# Fitting an antibody to a helix-and-loop site on a YciI protein

How can an antibody grip a surface where small side chains and acidic groups sit beside hydrophobic ones? It has to cover the nonpolar atoms without leaving polar ones buried and unpaired. This site on a YciI family protein from Nocardia posed that problem.

Target sequence: MAYFVLKFVPHRPDFPADLSAAESSVMNEHFAYWQKCLQDRIAVVYGPVGDPGGVWGLAVVEVGTLADAHALRDRDPVVVGDLGVTEVYPMLNALVR

Starting antibody Fv: VH: EVKLLESGPGLVQPSQTLSLTCTVSGFSVTKYALSWVRQPPGKGLEWIAAIHSPEDKDYNSALKSRLSINRDTSKSQVFLKMNSLQTEDTAIYFCTRAGSGAPLAYWGPGTMVTVSS VL: DIQMTQSPPSLSASLGDKVTITCQASQDVFALLAWYQQKPGKAPRQLIRYVFMLDLGTPSRFSGSGSGRDFSFSISNVASEDIASYYCLQFQYPTTFGAGTKLEIK

In silico complex, binder last:
Amino acid sequence: MAYFVLKFVPHRPDFPADLSAAESSVMNEHFAYWQKCLQDRIAVVYGPVGDPGGVWGLAVVEVGTLADAHALRDRDPVVVGDLGVTEVYPMLNALVR
Amino acid sequence: EVKLLESGPGLVQPSQTLSLTCTVSGFSVTKYALSWVRQPPGKGLEWIAAIHSPEDKDYNSALKSRLSINRDTSKSQVFLKMNSLQTEDTAIYFCTRAGSGAPLAYWGPGTMVTVSS
Amino acid sequence: DIQMTQSPPSLSASLGDKVTITCQASQDVFALLAWYQQKPGKAPRQLIRYVFMLDLGTPSRFSGSGSGRDFSFSISNVASEDIASYYCLQFQYPTTFGAGTKLEIK
């Protein structure tokens, strides 16, 4: 098992302060998706990051391979719905609780 | 400089249709979500409609059957239309814009609409 | 729709007091919550976004906290310029305000 960072970068800097109804529906699915990942102990932590340059999404996951991390990215409703782009990075070391 | 200015009829009669205009400057009306929020005298704020890029339109569910929001990019304007006015539609109507991490970041001064026979 | 239950509907405070206003959402709003100040005869002004992040120009005596469905807004060291109505706003869809809290200085 290894740890990976998933960084969701929205297409626009004011996201999610300006959500449409359609985007809000995708965001609800996205929150449910990561809540399930937390319950299944796939995700270590997930949540929005209050970066002054624009809010972005963080998930840290424990999975077997980079391909598994890419699969988690590709199933994320915000990626399927094209609300932004998710970058995937292996953690070179991880100290967890 | 971001500016929003509402204009409307002031006094209207019940059953008529309200038409409000928000004229904006300092930004492109197509690049930001714009909303209408109203406030009856002595009462709280009520979000009523929004238009998002590119053309998503959202309405307060209780009012949806009576509302239409549109924009004219060539005039830098957003419009609100409300059918079948009633006295309880009497309110100050504000135009607002999202931005800089805030959903309702910029506000016009509001325009008073009185619905009275 | 997401209902926002804001309490109390009004507060009376002395200068220098700490006051707290609460909002409860009917479902999780995932930190998409802001606080607005409206002085009499004026348009509202955003004070706090994402539960606790102070907007530029918001005095540090204002604070927000909470998670999930339950949120609080506090003013420490209440001043005369704080006479206003205060509203929470959740900005998932559809955007909804709390009913408001009128703050008066006695």

All structures and outcomes here were computed predictions, and none was checked by experiment. Binder residues carry HC (heavy chain) or LC (light chain) and are numbered sequentially along each chain; unprefixed residues are the target's. Each round edited the best design so far, called the template.

## Round 1

HC D56→Q and HC D58→W replaced aspartates that lay against S20 and hydrogen-bonded to the A21 backbone, respectively. The calculation strongly disfavored the pair. No reliable binding geometry emerged, perhaps because tryptophan could not stand in for a compact hydrogen-bond acceptor.

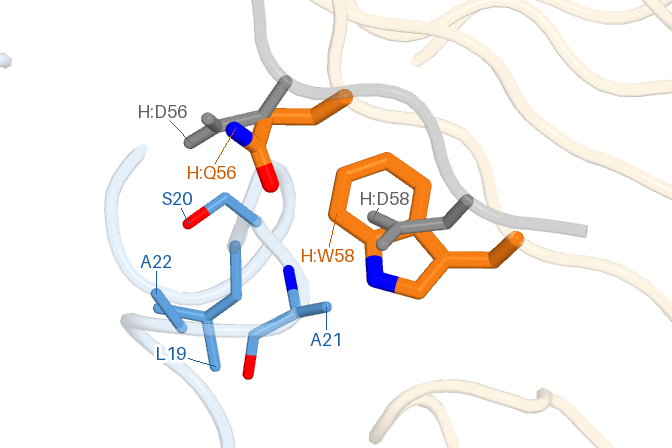
HC D56→Q and HC D58→W near S20 and A21, with old side chains gray, new ones orange and target residues blue. Dashes in these pictures mark polar contacts in a single prediction; the discussion ignores those that don't recur across predictions.

## Round 2

HC S100→H and LC Y93→R changed residues whose backbones bonded to D14 and S24, respectively; the tyrosine also contacted A21. This was heavily disfavored. The histidine only grazed D14, while the arginine bonded to the L19 and S20 backbone. HC H52 and HC D58 lost their bonds to the target backbone, which may have outweighed the gains.

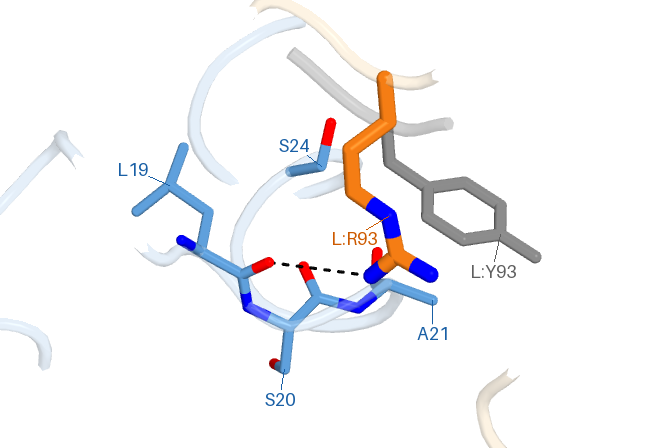
LC Y93→R beside L19, S20, A21 and S24.

## Round 3

LC Y50→F removed a hydroxyl from the ring against P16 and V55, and LC Y93→L replaced the ring against A21. Together they were strongly disfavored. The complex could not be modelled with confidence, leaving the responsible edit unclear.

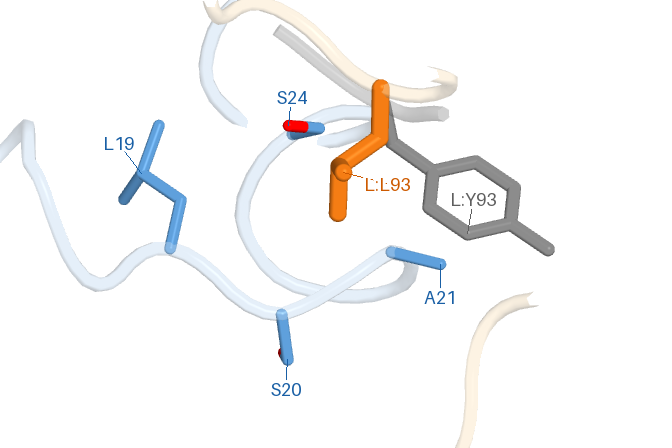
LC Y93→L near A21 and S24.

## Round 4

HC G99→Q added a side chain where glycine had brushed D14. The calculation disfavored it by a wide margin. Glutamine found no stable partner, and the HC S100 bond to D14 and LC L32 contact with P16 disappeared, suggesting that its bulk shifted the interface.

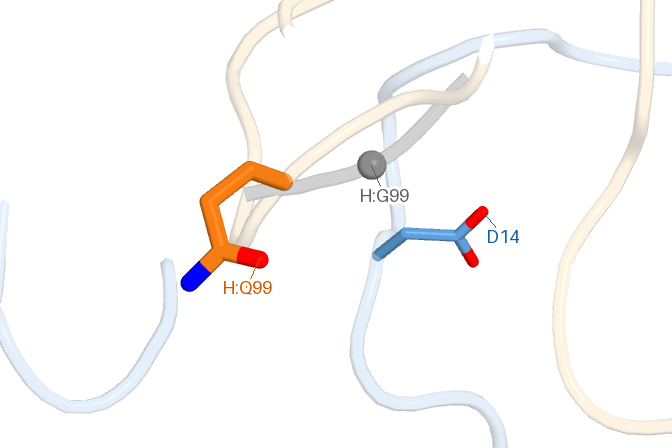
HC G99→Q beside D14.

## Round 5

HC G99→D, at the fringe of D14, accompanied LC F30→W, which enlarged the ring resting on F31. The combination was disfavored. Tryptophan kept the F31 contact, so placing an acid near D14 was a plausible, though unisolated, cause.

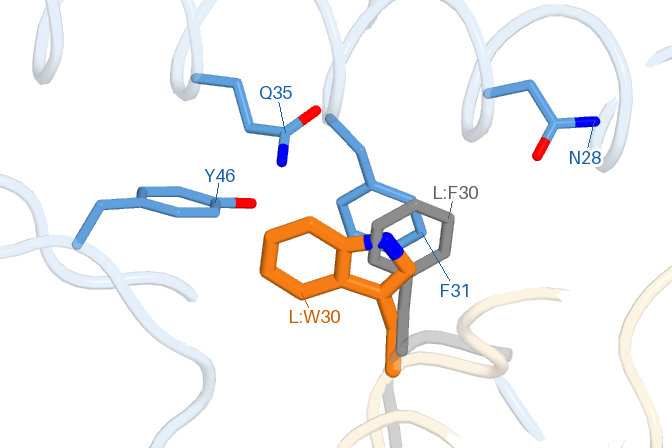
LC F30→W with N28, F31, Q35 and Y46.

## Round 6

LC D28→E lengthened an acid that had no consistent target contact. The calculation was indifferent. Glutamate found no partner either, presumably remaining outside the interface.

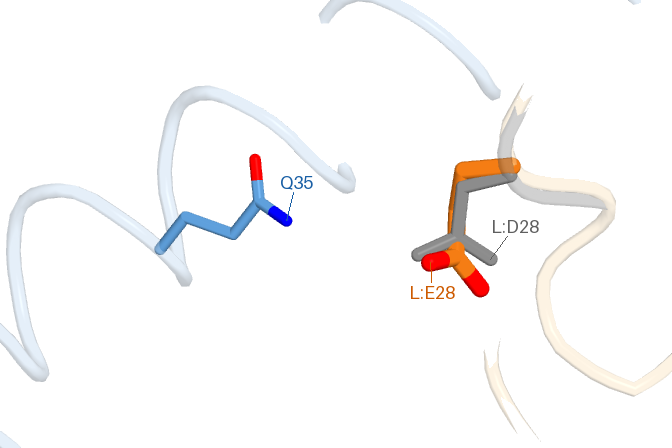
LC D28→E and the target's Q35.

## Round 7

HC P103→S replaced a proline against A17, and LC Q92→R a glutamine that skimmed S24, N28 and F31. The result was about even, and the template stayed. Serine bonded to D18 and arginine to N28, but lost backbone bonds to D14 and S24 may have cancelled the benefit.

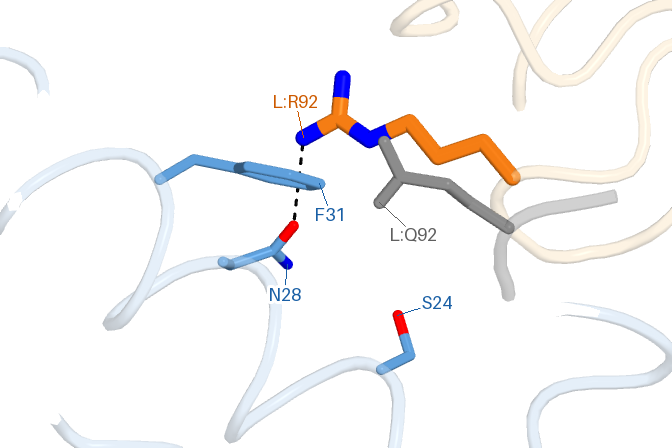
LC Q92→R near S24, N28 and F31.

## Round 8

HC D56→E extended the acid against S20, while HC G99→I put a branched side chain where glycine had grazed D14. The calculation disfavored this variant. Glutamate gained hydrogen bonds to S20 and the A21 and A22 backbone, but isoleucine added little contact and may have crowded its loop.

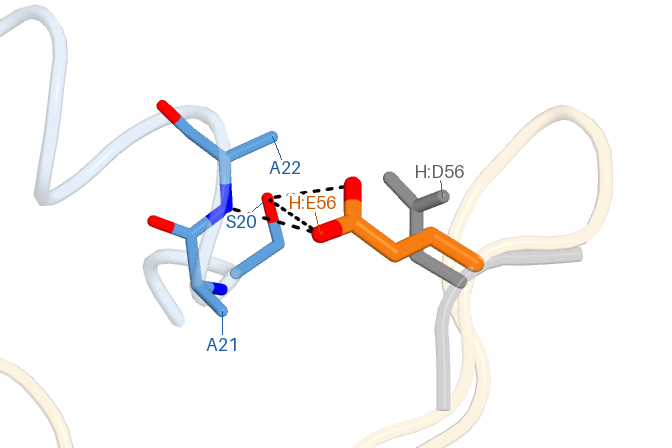
HC D56→E beside S20, A21 and A22.

## Round 9

LC D28→S changed a residue with no regular partner, and LC F91→D replaced the ring covering A17. Both together were sharply disfavored. No dependable arrangement was predicted; burying a carboxylate against alanine seemed the likelier problem.

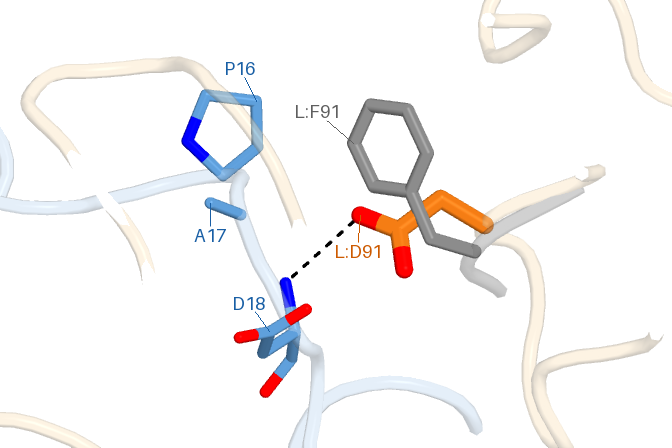
LC F91→D near P16, A17 and D18.

## Round 10

HC G99→S and HC G101→Y replaced glycines that lightly touched D14, the latter also A17. The pair was disfavored. Tyrosine reached G50, D51, P52 and V55, yet HC S100 lost its D14 bond and HC P103 its A17 packing, as though the loop had been displaced.

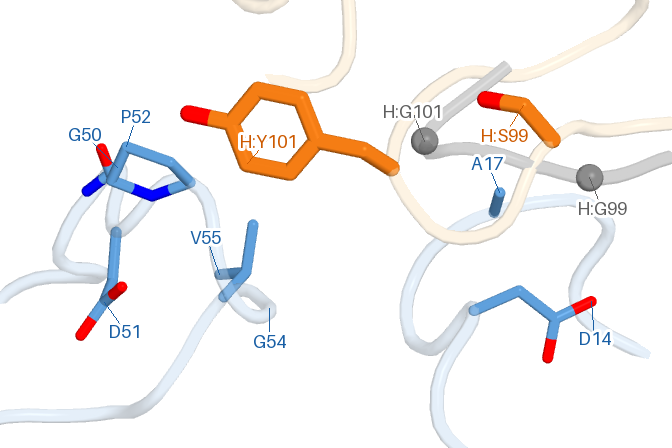
HC G99→S and HC G101→Y with D14, A17, G50, D51, P52 and V55.

## Round 11

HC D58→F removed the carboxylate bonded to the A21 backbone, and HC S100→G trimmed the residue whose backbone held D14. The calculation came down heavily against them. The binder's placement became uncertain, consistent with a need for HC D58, although neither this round nor the first isolated it.

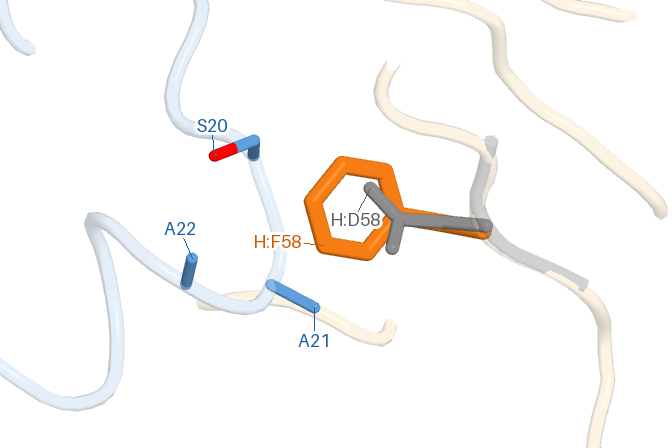
HC D58→F near S20, A21 and A22, with the variant laid onto the template's pose.

## Round 12

LC Q92→F put a ring where glutamine had only skimmed S24, N28 and F31. It was favored by the calculation and became the template. Phenylalanine nestled against L19, M27, N28 and F31, and its backbone bonded to S24 in place of that of LC Y93. It probably covered a largely hydrophobic patch that glutamine had left underused.

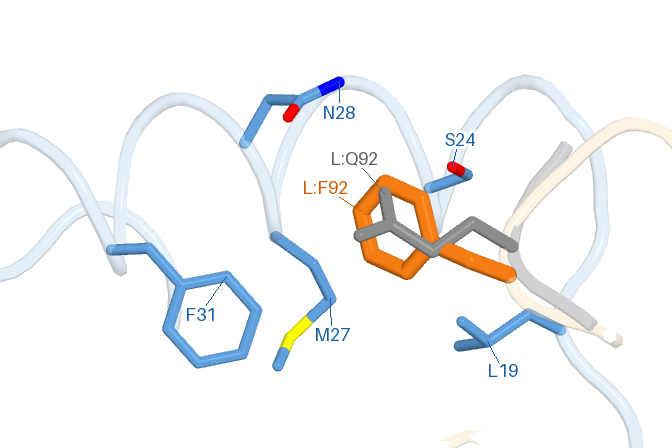
LC Q92→F among L19, S24, M27, N28 and F31.

## Round 13

LC F91→H changed the ring on A17, and LC Y93→H the ring now against A21 and S24. The calculation favored the pair, and both were carried forward. The histidines preserved those contacts, LC H91 added a bond to the A17 backbone, and LC L32 reached L19. Compact polar rings may suit alanines, whose small side chains leave backbone accessible, but neither edit was tested alone.

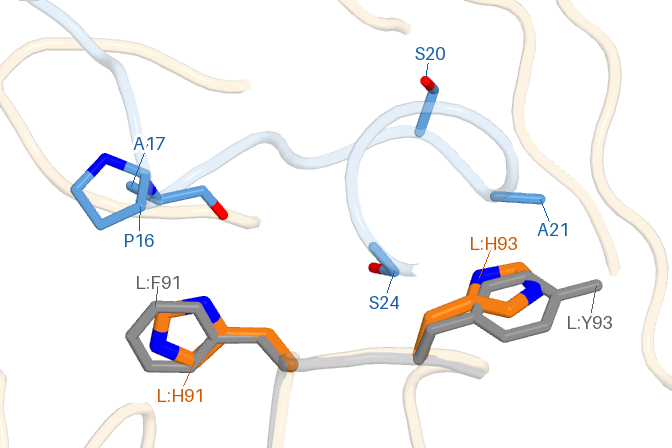
LC F91→H and LC Y93→H beside A17, A21 and S24.

## Round 14

HC G99→A added a methyl at the edge of D14, while LC P94→L replaced a proline without a stable contact. This variant was favored and took over as the template. Alanine merely brushed D14 and A17, and leucine A21. However, HC Y32 now met D14, HC S100 bonded to the P13 backbone, and LC H93 bonded to S24. Some contacts lapsed, including HC D56 with S20, so the pair seemed to act by resettling the loops.

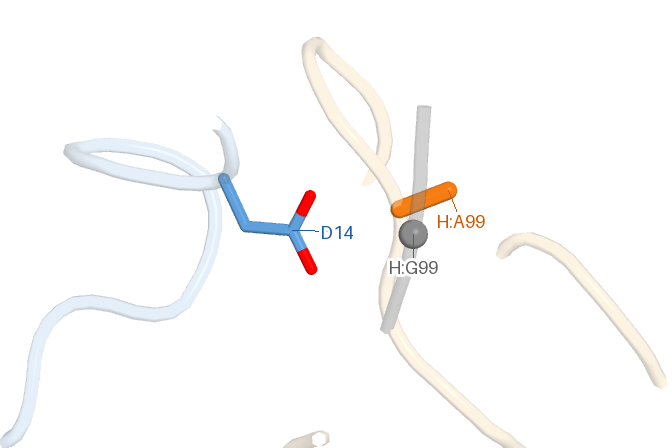
HC G99→A beside D14.

## Round 15

HC A102→P altered a residue grazing A17, and LC L32→T shortened one lying against P16. They were strongly disfavored. Proline still grazed A17, while threonine scarcely reached P16. Lost hydrophobic packing or a stiffened loop could have been responsible.

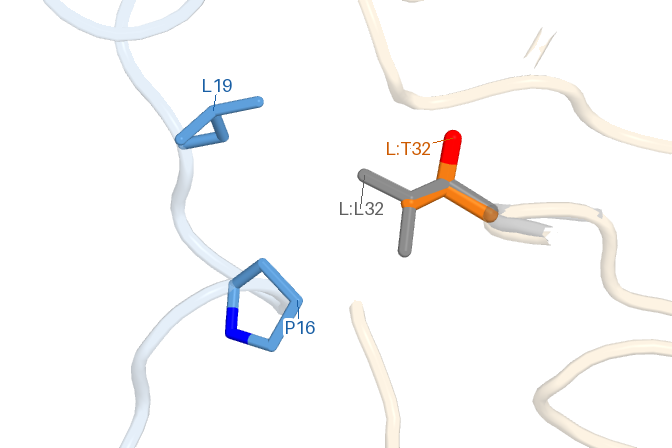
LC L32→T near P16 and L19.

## Round 16

LC Y50→L removed the ring spanning P16 and V55, and LC L94→G the side chain brushing A21. The calculation disfavored this severely. LC L50 kept only a faint touch on V55, glycine had no steady partner, and the recent HC contacts with P13 and D14 vanished. Uncovering P16 probably contributed.

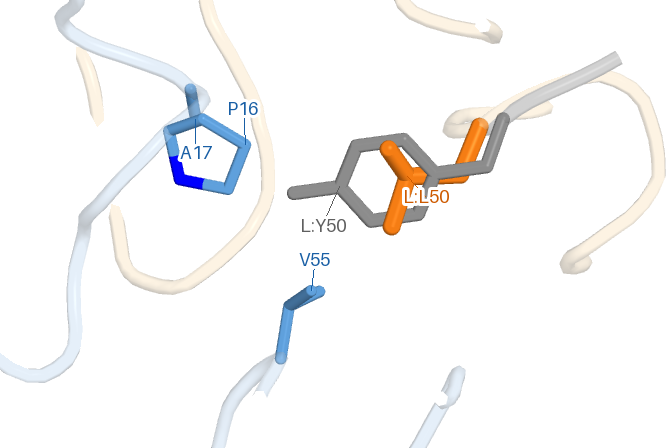
LC Y50→L with P16, A17 and V55.

## Round 17

LC F92→Y added a hydroxyl to the ring against L19, S24, M27, N28 and F31. It was neither favored nor disfavored, so phenylalanine stayed. Tyrosine kept the packing and bonded to S24 and N28, perhaps only repaying the cost of removing water from its hydroxyl.

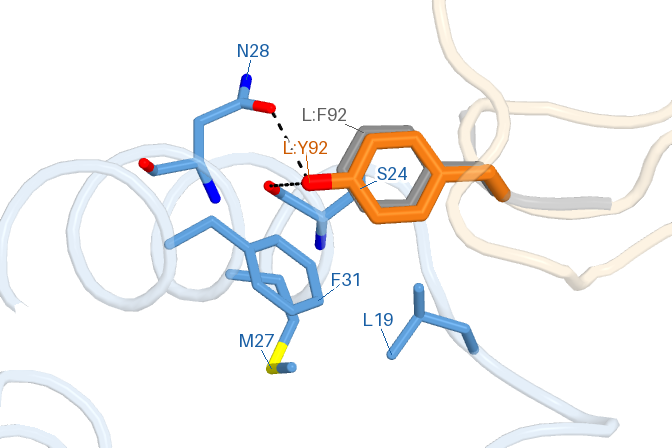
LC F92→Y among L19, S24, M27, N28 and F31.

## Round 18

HC S100→I replaced the serine bonded to P13 and D14, and HC G101→N a glycine just reaching A17. The calculation saw little difference, and neither was kept. Isoleucine retained the backbone bond to D14 and leaned on P13 and G53, while asparagine bonded to the D51 and P52 backbone. LC Y50 lost P16, possibly offsetting these gains.

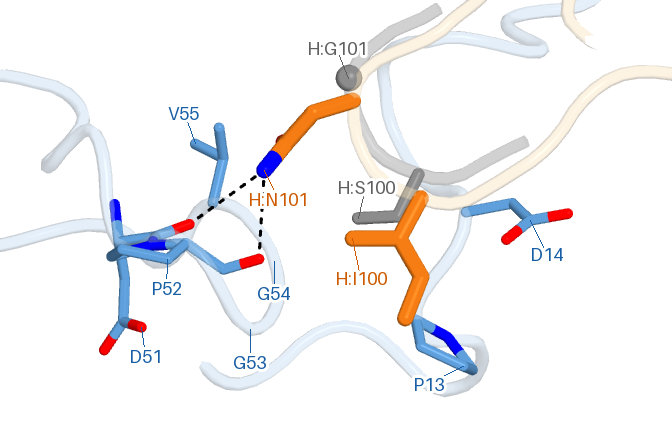
HC S100→I and HC G101→N near P13, D14, D51, P52 and G53.

## The final design and the target's preferences

The best design came from round 14 and was strongly favored over the start. It carried HC G99→A, LC F91→H, LC Q92→F, LC Y93→H and LC P94→L.

Final sequence: VH: EVKLLESGPGLVQPSQTLSLTCTVSGFSVTKYALSWVRQPPGKGLEWIAAIHSPEDKDYNSALKSRLSINRDTSKSQVFLKMNSLQTEDTAIYFCTRAASGAPLAYWGPGTMVTVSS VL: DIQMTQSPPSLSASLGDKVTITCQASQDVFALLAWYQQKPGKAPRQLIRYVFMLDLGTPSRFSGSGSGRDFSFSISNVASEDIASYYCLQHFHLTTFGAGTKLEIK

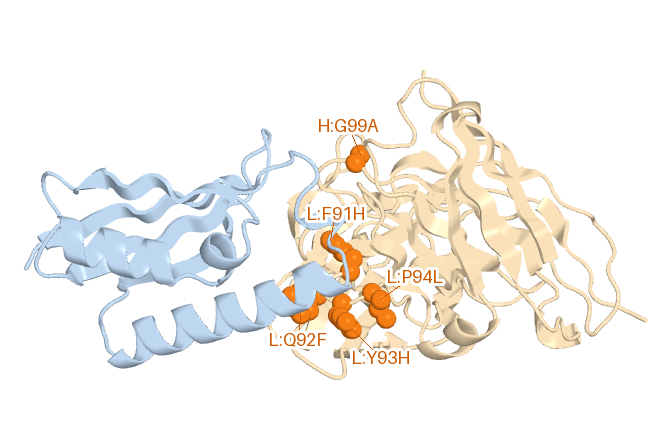
The whole final complex, with the target pale blue, the binder pale orange and side chains that differ from the start as orange spheres.

The predictions favored an aromatic ring, phenylalanine or tyrosine, at LC 92 against L19, M27 and F31; this was the only gain traced to a single position. They also favored histidines together at LC 91 and 93, combining packing with hydrogen bonds along A17, A21 and S24, and alanine at HC 99 paired with leucine at LC 94.

Around these, the preferred interface kept hydrophobic cover from LC L32 and LC Y50 on P16, and from LC F30 on F31. Polar HC H52 and HC D58 held the target backbone, while the backbone of HC 100 bonded to D14.

The predictions argued against glutamine at HC 99. On the weaker evidence of paired edits, they also argued against other residues larger than alanine there, aromatics at HC 58, an acid at LC 91, arginine or leucine at LC 93, and smaller side chains over P16. New hydrogen bonds alone were no assurance of better predicted binding, especially when existing contacts gave way.